# Substitutions in a nanobody against a cupin domain protein

The target is an (S)-ureidoglycine aminohydrolase cupin domain-containing protein from Pseudomonadota.

Target sequence: MSQIKIEHNPSEERLQELGVSGWEIWEKEVSKFPIDFDETECAYVLDGEILVTPAGGEPVRILPGDLVVFPAGLDSQWEVVKPLRKHYSYDFPDGI

Starting nanobody, numbered sequentially rather than by an antibody scheme: QVQLVESGGGLVQAGDSLRVSCAGSGFFSSLRLVGWFRQAPGKEREFVASIRRSGITNYADSVRGRFTISRDNAESMMYLQMNSLKPEDTAVYYCAAAPLYTSLYDNPEIYDYWGQGTQVTVSS

Computed backbone of the complex, before any changes:
């Protein structure tokens, strides 16, 4: 089942094991746009707030401290509610 | 940070071919969508072509069949091969990139990184 997965406030040890600090950072101002994922992305939100609505689904709110998996094949609408700063990776360890 | 630098522009005659290049620095592999826009004097910046890291391409109707976009992720390069050039293709060509997959490939506001442009001039 291709759903957005959220782990709220993972431990620092877990983030270190995943290598999150080495992932790229993306920042985005308040805006709305679609994202249709060709690849699975894992992200860790440092600051901001987004609402991500899967096609045919309900909005999912994502906040600082969330470790999130956006599965390949997901078509979504994003609303950046507060300016976003997140780590992201398309090459992350299994087990998330 | 990502920096984009265009090259390969110049003066050519109608009917000629020209290849412009975009060199990416930093995290080019994170750029899931890259593309070309162009701006002629007195006109708004317009979409030319885009390519996703997955290989999916899109073209403006005015260039379809004449222009080919490609990318080389290993070398952090994107290219635009422009064949059968017309005077109407005269413009500054900008490469642009975003670290996301989106259907808004032709909306310049979705792109986070931009080059400074390279001039292409097609004389009749």
């Amino acid at each position: 089942m291709s759903q957005i997965k959220i782990e709220h406030n993972p431990s620092e040890e877990r983030l270190q094991e995943l290598g999150v600090s080495g992932w790229e950072i993306w920042e985005k101002e308040v805006s709305k746009f679609p994202i249709d994922f060709d690849e699975t992305e894992c992200a860790y939100v440092l600051d901001g707030e987004i609402l991500v609505t899967p096609a045919g689904g309900e909005p999912v709110r994502i906040l600082p401290g969330d470790l999130v998996v956006f599965p390949a094949g997901l078509d979504s609408q994003w609303e950046v509610v507060k300016p976003l700063r997140k780590h992201y990776s398309y090459d992350f360890p299994d087990g998330i | 940070q990502v920096q984009l630098v265009e090259s390969g522009g110049g003066l050519v005659q109608a009917g000629d071919s020209l290849r412009v290049s975009c060199a990416g620095s930093g995290f080019f592999s994170s750029l899931r969508l890259v593309g070309w826009f162009r701006q002629a004097p007195g006109k708004e910046r317009e979409f030319v072509a885009s390519i996703r890291r997955s290989g999916i391409t899109n073209y403006a109707d005015s260039v379809r069949g004449r222009f080919t976009i490609s990318r080389d992720n290993a070398e952090s390069m994107m290219y635009l091969q422009m064949n059968s050039l017309k005077p109407e293709d005269t413009a500054v060509y900008y490469c642009a990139a975003a670290p996301l997959y989106t259907s808004l490939y032709d909306n310049p506001e979705i792109y986070d990184y931009w080059g400074q442009g390279t001039q292409v001039t097609v004389s009749s």

All structures and binding effects described here are computed predictions, not measurements.

1. The binder's CDR3 takes two substitutions, Leu104 to Glu and Ile110 to Leu. Both original residues rest on the target's Phe33, and Leu104 also touches its Pro34. The modelled interaction gets stronger, and both are kept. Glu104 retains only the Pro34 contact, while Leu110 still covers Phe33. The binder's Tyr101 now reaches the target's Tyr90, and the backbone of its Glu109 hydrogen-bonds to the target's Lys28. The loop may settle better, though neither substitution can be credited alone.

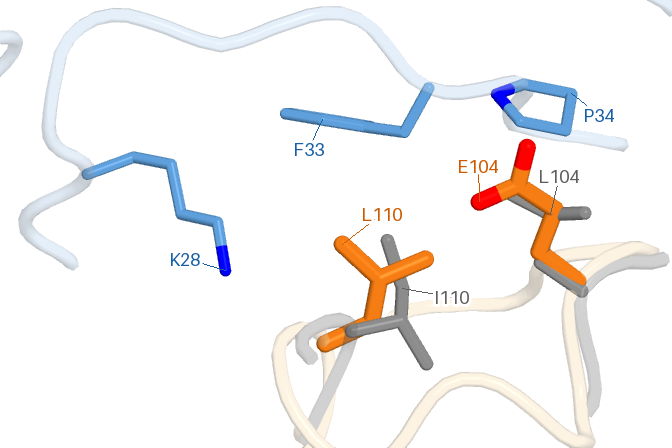
Leu104 to Glu and Ile110 to Leu, with old side chains gray, new ones orange, and the target's Lys28, Phe33 and Pro34 blue. The close-ups each come from a single predicted structure, whose polar contacts are dashed; some don't hold up in repeat predictions, and the text doesn't count them.

2. Next come Arg32 to Asn in CDR1 and Asp112 to Phe in CDR3. Arg32 forms a salt bridge with the target's Glu39 and lies against its Tyr90, while Asp112 hydrogen-bonds to its Trp26. Computed binding goes down sharply, and both are dropped. No reliable binding arrangement emerges. Asparagine is short and neutral, and phenylalanine cannot replace the hydrogen bond, so either could be responsible.

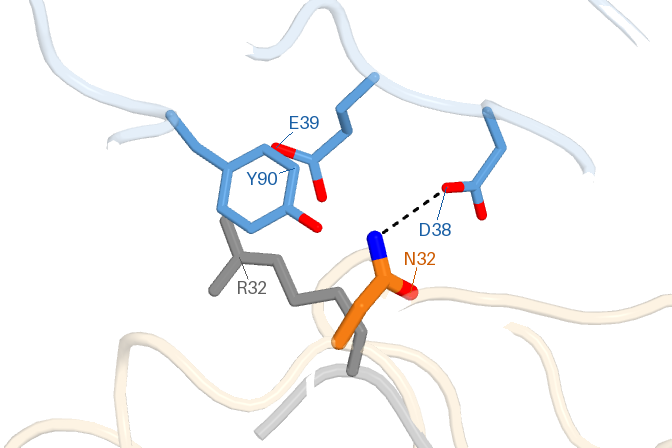
Arg32 to Asn beside the target's Asp38, Glu39 and Tyr90.

3. This step pairs Phe27 to Leu with Arg32 to Lys, both in CDR1. Phe27 leans on the target's Glu24, and Arg32 engages its Glu39 and Tyr90. The pair comes out far behind in the prediction and is discarded. Again the nanobody cannot be placed with confidence. Lysine keeps the charge but lacks arginine's flat guanidinium group, which may matter beside a tyrosine ring.

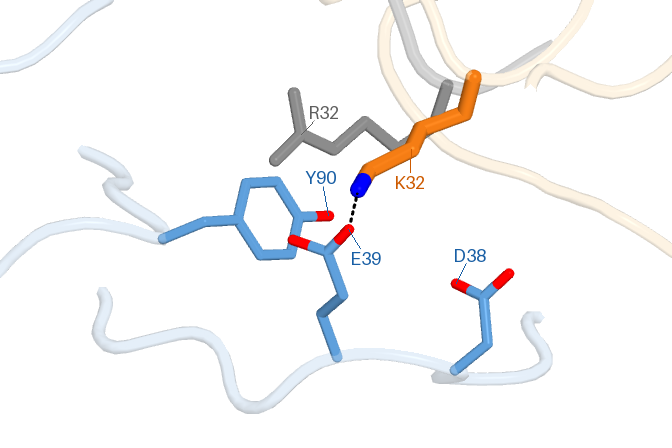
Arg32 to Lys with the target's Asp38, Glu39 and Tyr90.

4. In CDR3, the substitutions are Pro99 to Ala and Tyr101 to Lys. Pro99 sits against the target's Trp26 and Tyr88. Tyr101 makes a backbone-to-backbone hydrogen bond with the target's Asp36, touches Asp38, Glu39 and Tyr90, and hydrogen-bonds to Glu39. The change is computed to be very unfavorable and is not kept. The model finds no convincing complex. Lysine's charge might suit this acidic patch, but losing both rings probably costs packing and loop rigidity.

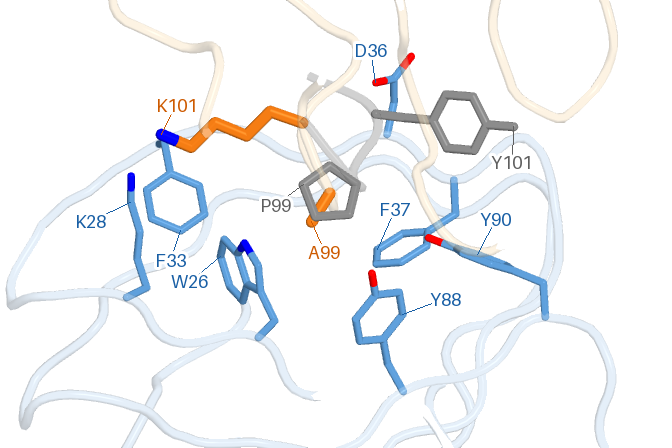
Pro99 to Ala and Tyr101 to Lys among target residues including Trp26, Asp36, Tyr88 and Tyr90.

5. Leu100 to Phe alters a CDR3 residue that touches the target's Trp26. Computed binding goes up, making this the best design so far. Phe100 holds on to Trp26 and also reaches the target's Ile35. Next door, the binder's Tyr101 trades its packing against Glu39 and Tyr90 for contact with Asp36. The broader ring probably fills the hydrophobic space between these target strands more completely.

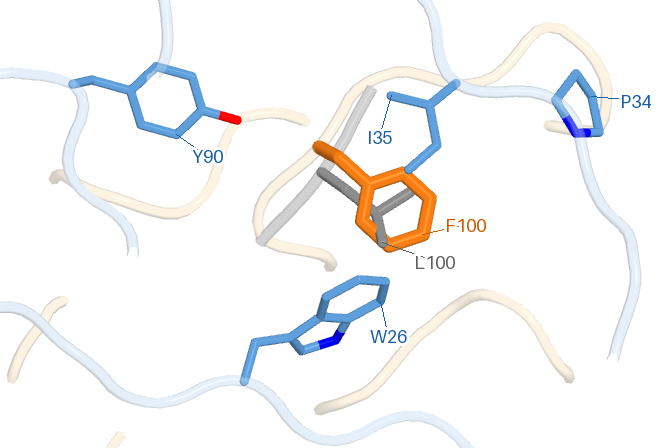
Leu100 to Phe near the target's Trp26, Pro34, Ile35 and Tyr90.

6. Phe27 to Leu returns, now with Glu109 to Gln in CDR3. Phe27 contacts the target's Glu24, and Glu109 binds its Lys28 through the backbone. The modelled interaction is essentially unchanged, so neither is adopted. Leu27 still meets Glu24, Gln109 only grazes Lys28, and the binder's Asp112 picks up a salt bridge to that lysine. Since Leu27 is tolerated here, Lys32 becomes the likelier cause of the loss in step 3.

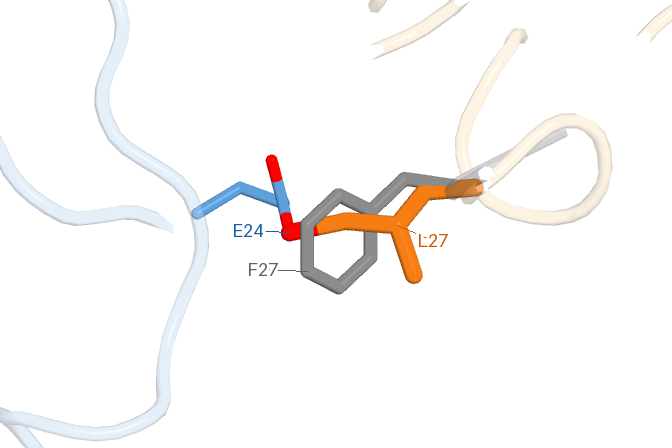
Phe27 to Leu next to the target's Glu24.

7. Pro99 to Asp and Phe100 to Pro move the proline along CDR3. Pro99 lies on the target's Trp26 and Tyr88, with a backbone hydrogen bond to Tyr90, and Phe100 spans Trp26 and Ile35. The modelled interaction gets much weaker, and the pair is rejected. Both new residues touch Trp26, but the nanobody shifts. Its Arg53 finds the target's Glu39, Tyr90 and Asp91, while the Arg32 salt bridge and Tyr101's backbone bond to Asp36 disappear. The altered loop probably cannot keep its alignment with the target strand.

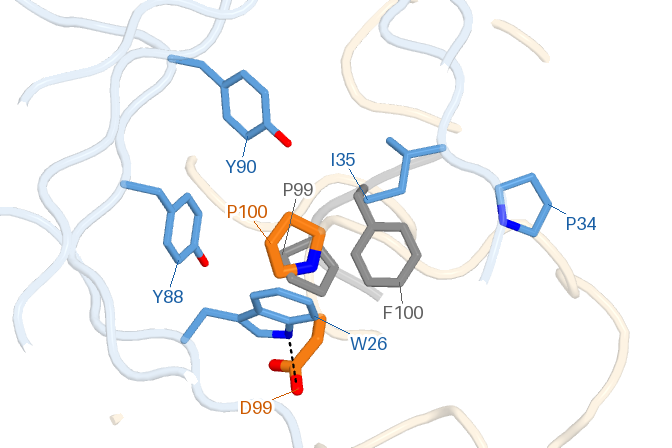
Pro99 to Asp and Phe100 to Pro with the target's Trp26, Ile35, Tyr88 and Tyr90.

8. Phe100 to Ser is combined with Tyr113 to Phe, also in CDR3. Phe100 rests on the target's Trp26 and Ile35, whereas Tyr113 has no consistent target contact. This design comes out well behind in the prediction and is set aside. Ser100 touches Ile35 and hydrogen-bonds to the target's Tyr90, but leaves Trp26, and Phe113 stays uninvolved. The binder's Arg52 also loses its salt bridge to Asp36. Lost hydrophobic packing at position 100 is the likelier explanation.

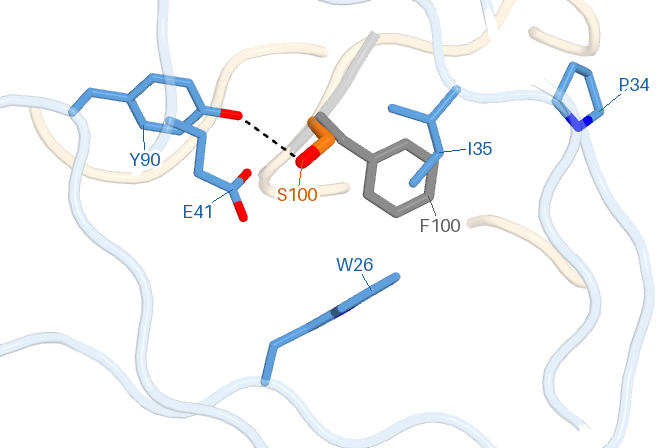
Phe100 to Ser amid the target's Trp26, Ile35, Glu41 and Tyr90.

9. Val34 to Met in CDR1 and Ile56 to Lys in CDR2 replace residues with no stable hold on the target. The pair is computed to be favorable, and both are carried forward. Neither new side chain engages the target, although the binder's Gln1 gains a backbone hydrogen bond to Glu24 and its Ser30 meets Tyr88. Local contacts do not explain the gain, which could reflect loop positioning or added positive charge against an acidic protein.

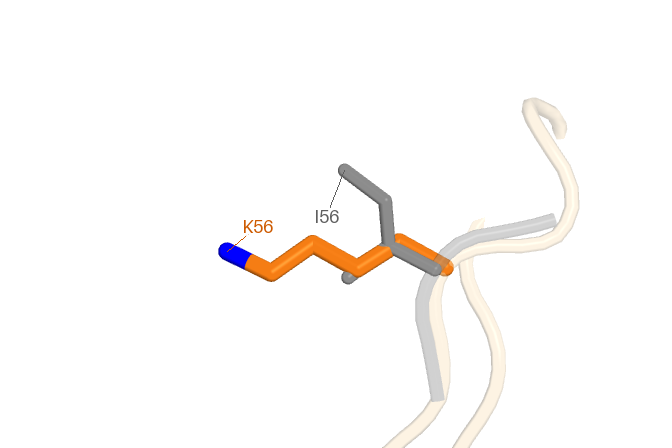
Ile56 to Lys, with no target residue near enough to draw.

10. Glu109 to Asp shortens a CDR3 side chain that by now only brushes the target's Lys28. Computed binding stays about level, and Glu109 remains. Asp109 is equally peripheral. Together with step 6, this suggests that the exact side chain matters little here.

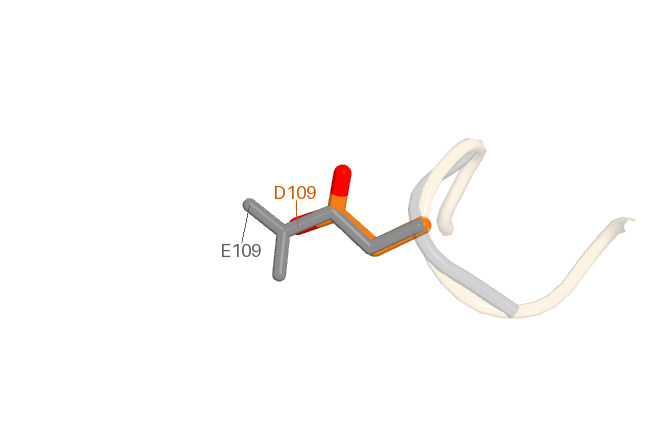
Glu109 to Asp, with no target residue within drawing range.

11. Arg52 to Ile changes the CDR2 residue that forms salt bridges with the target's Asp36 and Asp38. The modelled interaction gets weaker, so the arginine stays. Ile52 hardly reaches Asp38. A short hydrocarbon side chain cannot pair with carboxylates, which probably accounts for the loss.

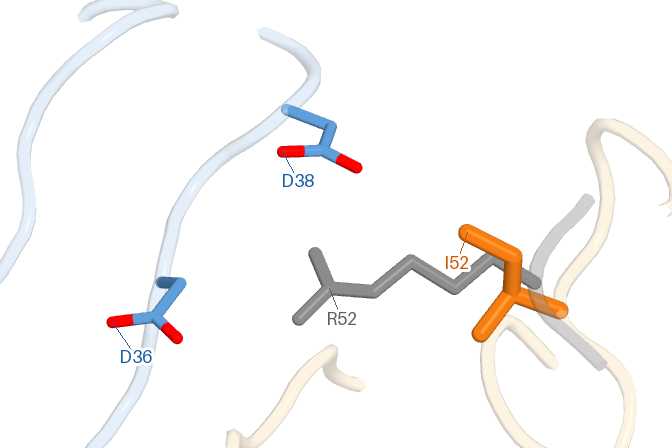
Arg52 to Ile facing the target's Asp36 and Asp38.

12. This step makes Phe27 to Gly and Asp112 to Tyr. Phe27 sits on the target's Glu24, while Asp112 hydrogen-bonds to its Trp26 and pairs with its Lys28. The design comes out ahead in the prediction and becomes the best design so far. Gly27 has little contact with Glu24, and Gln1's bond there is lost. Tyr112, however, lies against the target's Trp26 and Glu27 and hydrogen-bonds to Glu27. The binder's Tyr113 gains a hydrogen bond to Tyr88, and Glu109 recovers its backbone bond to Lys28. The new ring plausibly drives the gain, though glycine's flexibility may contribute.

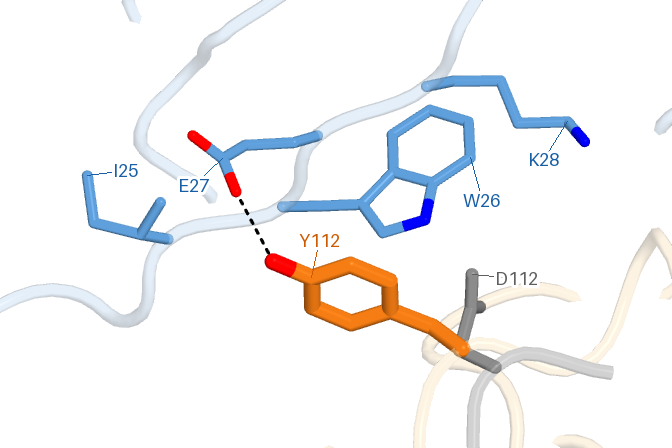
Asp112 to Tyr alongside the target's Ile25, Trp26, Glu27 and Lys28.

13. Arg52 to Asn comes with Leu110 to Phe. Arg52 bridges the target's Asp36 and Asp38, and Leu110 covers its Phe33. Computed binding goes down steeply, and neither is retained. The prediction settles on no dependable orientation. Removing the charge probably hurts, as in step 11, and the larger ring may also crowd Phe33.

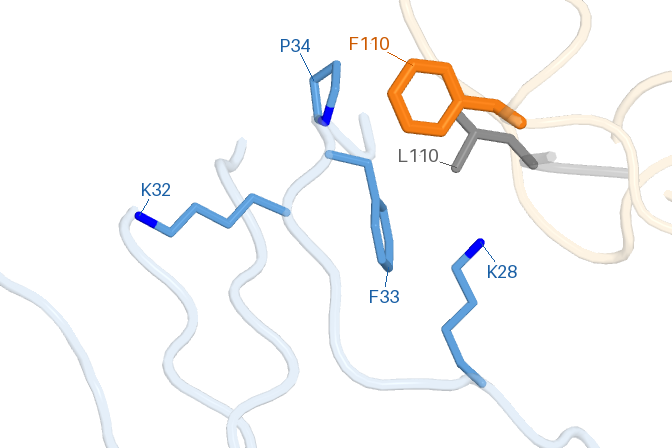
Leu110 to Phe near the target's Lys28, Lys32, Phe33 and Pro34.

14. The binder receives Gly27 to Lys and Pro99 to Trp. Gly27 skims the target's Glu24, while Pro99 contacts its Trp26, Tyr88 and Tyr90. The combination is computed to be strongly unfavorable and is dropped. Lys27 finds no lasting partner. Trp99 touches the same aromatics plus the target's Glu41, but the backbone bond to Tyr90 goes, as do Ser30's packing and Tyr113's hydrogen bond at Tyr88. The bulky indole may push its neighbors away.

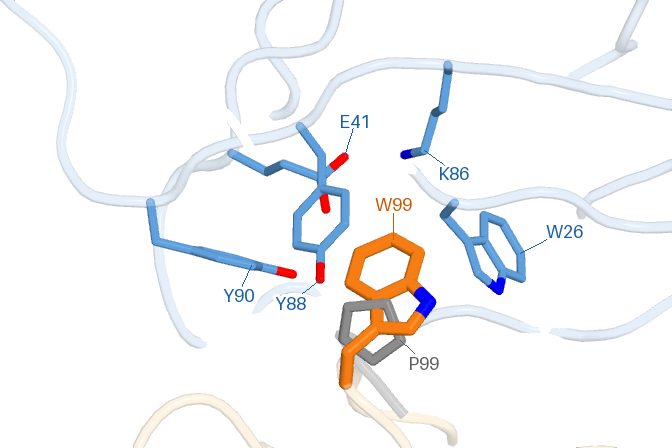
Pro99 to Trp among the target's Trp26, Glu41, Tyr88 and Tyr90.

15. Phe100 to Ile replaces the ring lying on the target's Trp26 and Ile35. The modelled interaction gets far weaker, and Phe100 stays. Ile100 touches the same residues, while the binder's Tyr113 loses its bond to Tyr88 and its Ser103 gains a backbone bond to Asp36. These contacts hardly explain so large a drop. Since leucine was workable earlier, isoleucine's branching next to the backbone may fit poorly, besides offering less surface than phenylalanine.

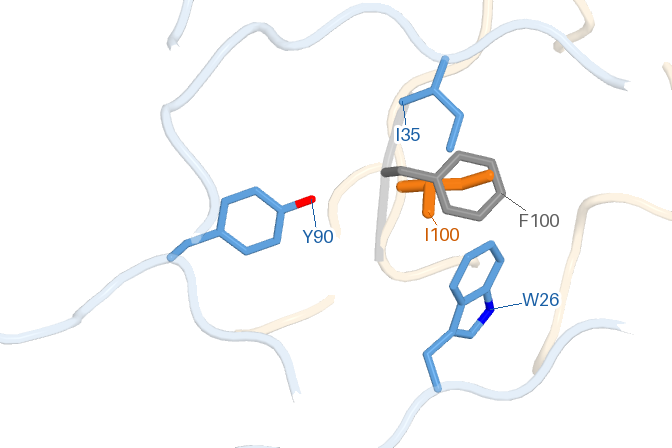
Phe100 to Ile with the target's Trp26, Ile35 and Tyr90.

16. Arg32 to Lys is paired with Pro99 to Arg. Arg32 holds the target's Glu39 and Tyr90, and Pro99 meets its Trp26, Tyr88 and Tyr90. Computed binding goes down a long way, and both are rejected. The nanobody repositions, with Lys32 still paired to Glu39 and Arg99 bridging the target's Glu39 and Asp91. Position 99 leaves Trp26 and Tyr88, and Arg52 loses its salt bridges. The new charge pairs apparently cannot make up for the original fit.

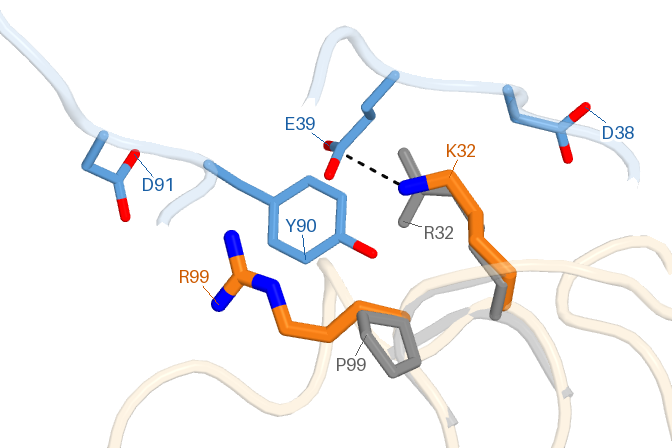
Pro99 to Arg and Arg32 to Lys near the target's Asp38, Glu39, Tyr90 and Asp91, with the old binder overlaid on the new pose.

The best design overall comes from step 12 and is far ahead of the start in the prediction, with a confidently modelled interface. It carries Phe27 to Gly, Val34 to Met, Ile56 to Lys, Leu100 to Phe, Leu104 to Glu, Ile110 to Leu and Asp112 to Tyr.

Final sequence: QVQLVESGGGLVQAGDSLRVSCAGSGGFSSLRLMGWFRQAPGKEREFVASIRRSGKTNYADSVRGRFTISRDNAESMMYLQMNSLKPEDTAVYYCAAAPFYTSEYDNPELYYYWGQGTQVTVSS

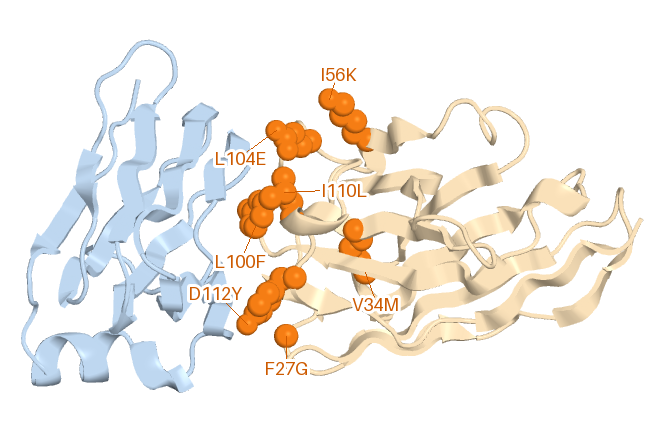
The whole final complex, with the target pale blue, the binder pale orange, and side chains that differ from the start as orange spheres.

Against this target, the predictions favor a CDR3 that covers the exposed aromatic and hydrophobic residues. The binder's Pro99 sits compactly on Trp26 and Tyr88, Phe100 spans Trp26 and Ile35, and Leu110 covers Phe33. Tyr112 adds both a ring and a hydrogen bond at Trp26 and Glu27, while Tyr101 and Thr102 hydrogen-bond to the target's backbone at Asp36 and Pro34. The acidic patch calls for arginines, with Arg32 facing Glu39 and Arg52 facing Asp36 and Asp38. Binder positions 27 and 109 appear more forgiving.

The predictions argue against removing either arginine, or putting isoleucine, serine or proline at position 100. Every design that replaces Pro99 or Arg32 also fares much worse, though always with a second substitution. New salt bridges are a poor trade when they come with a shift away from this arrangement.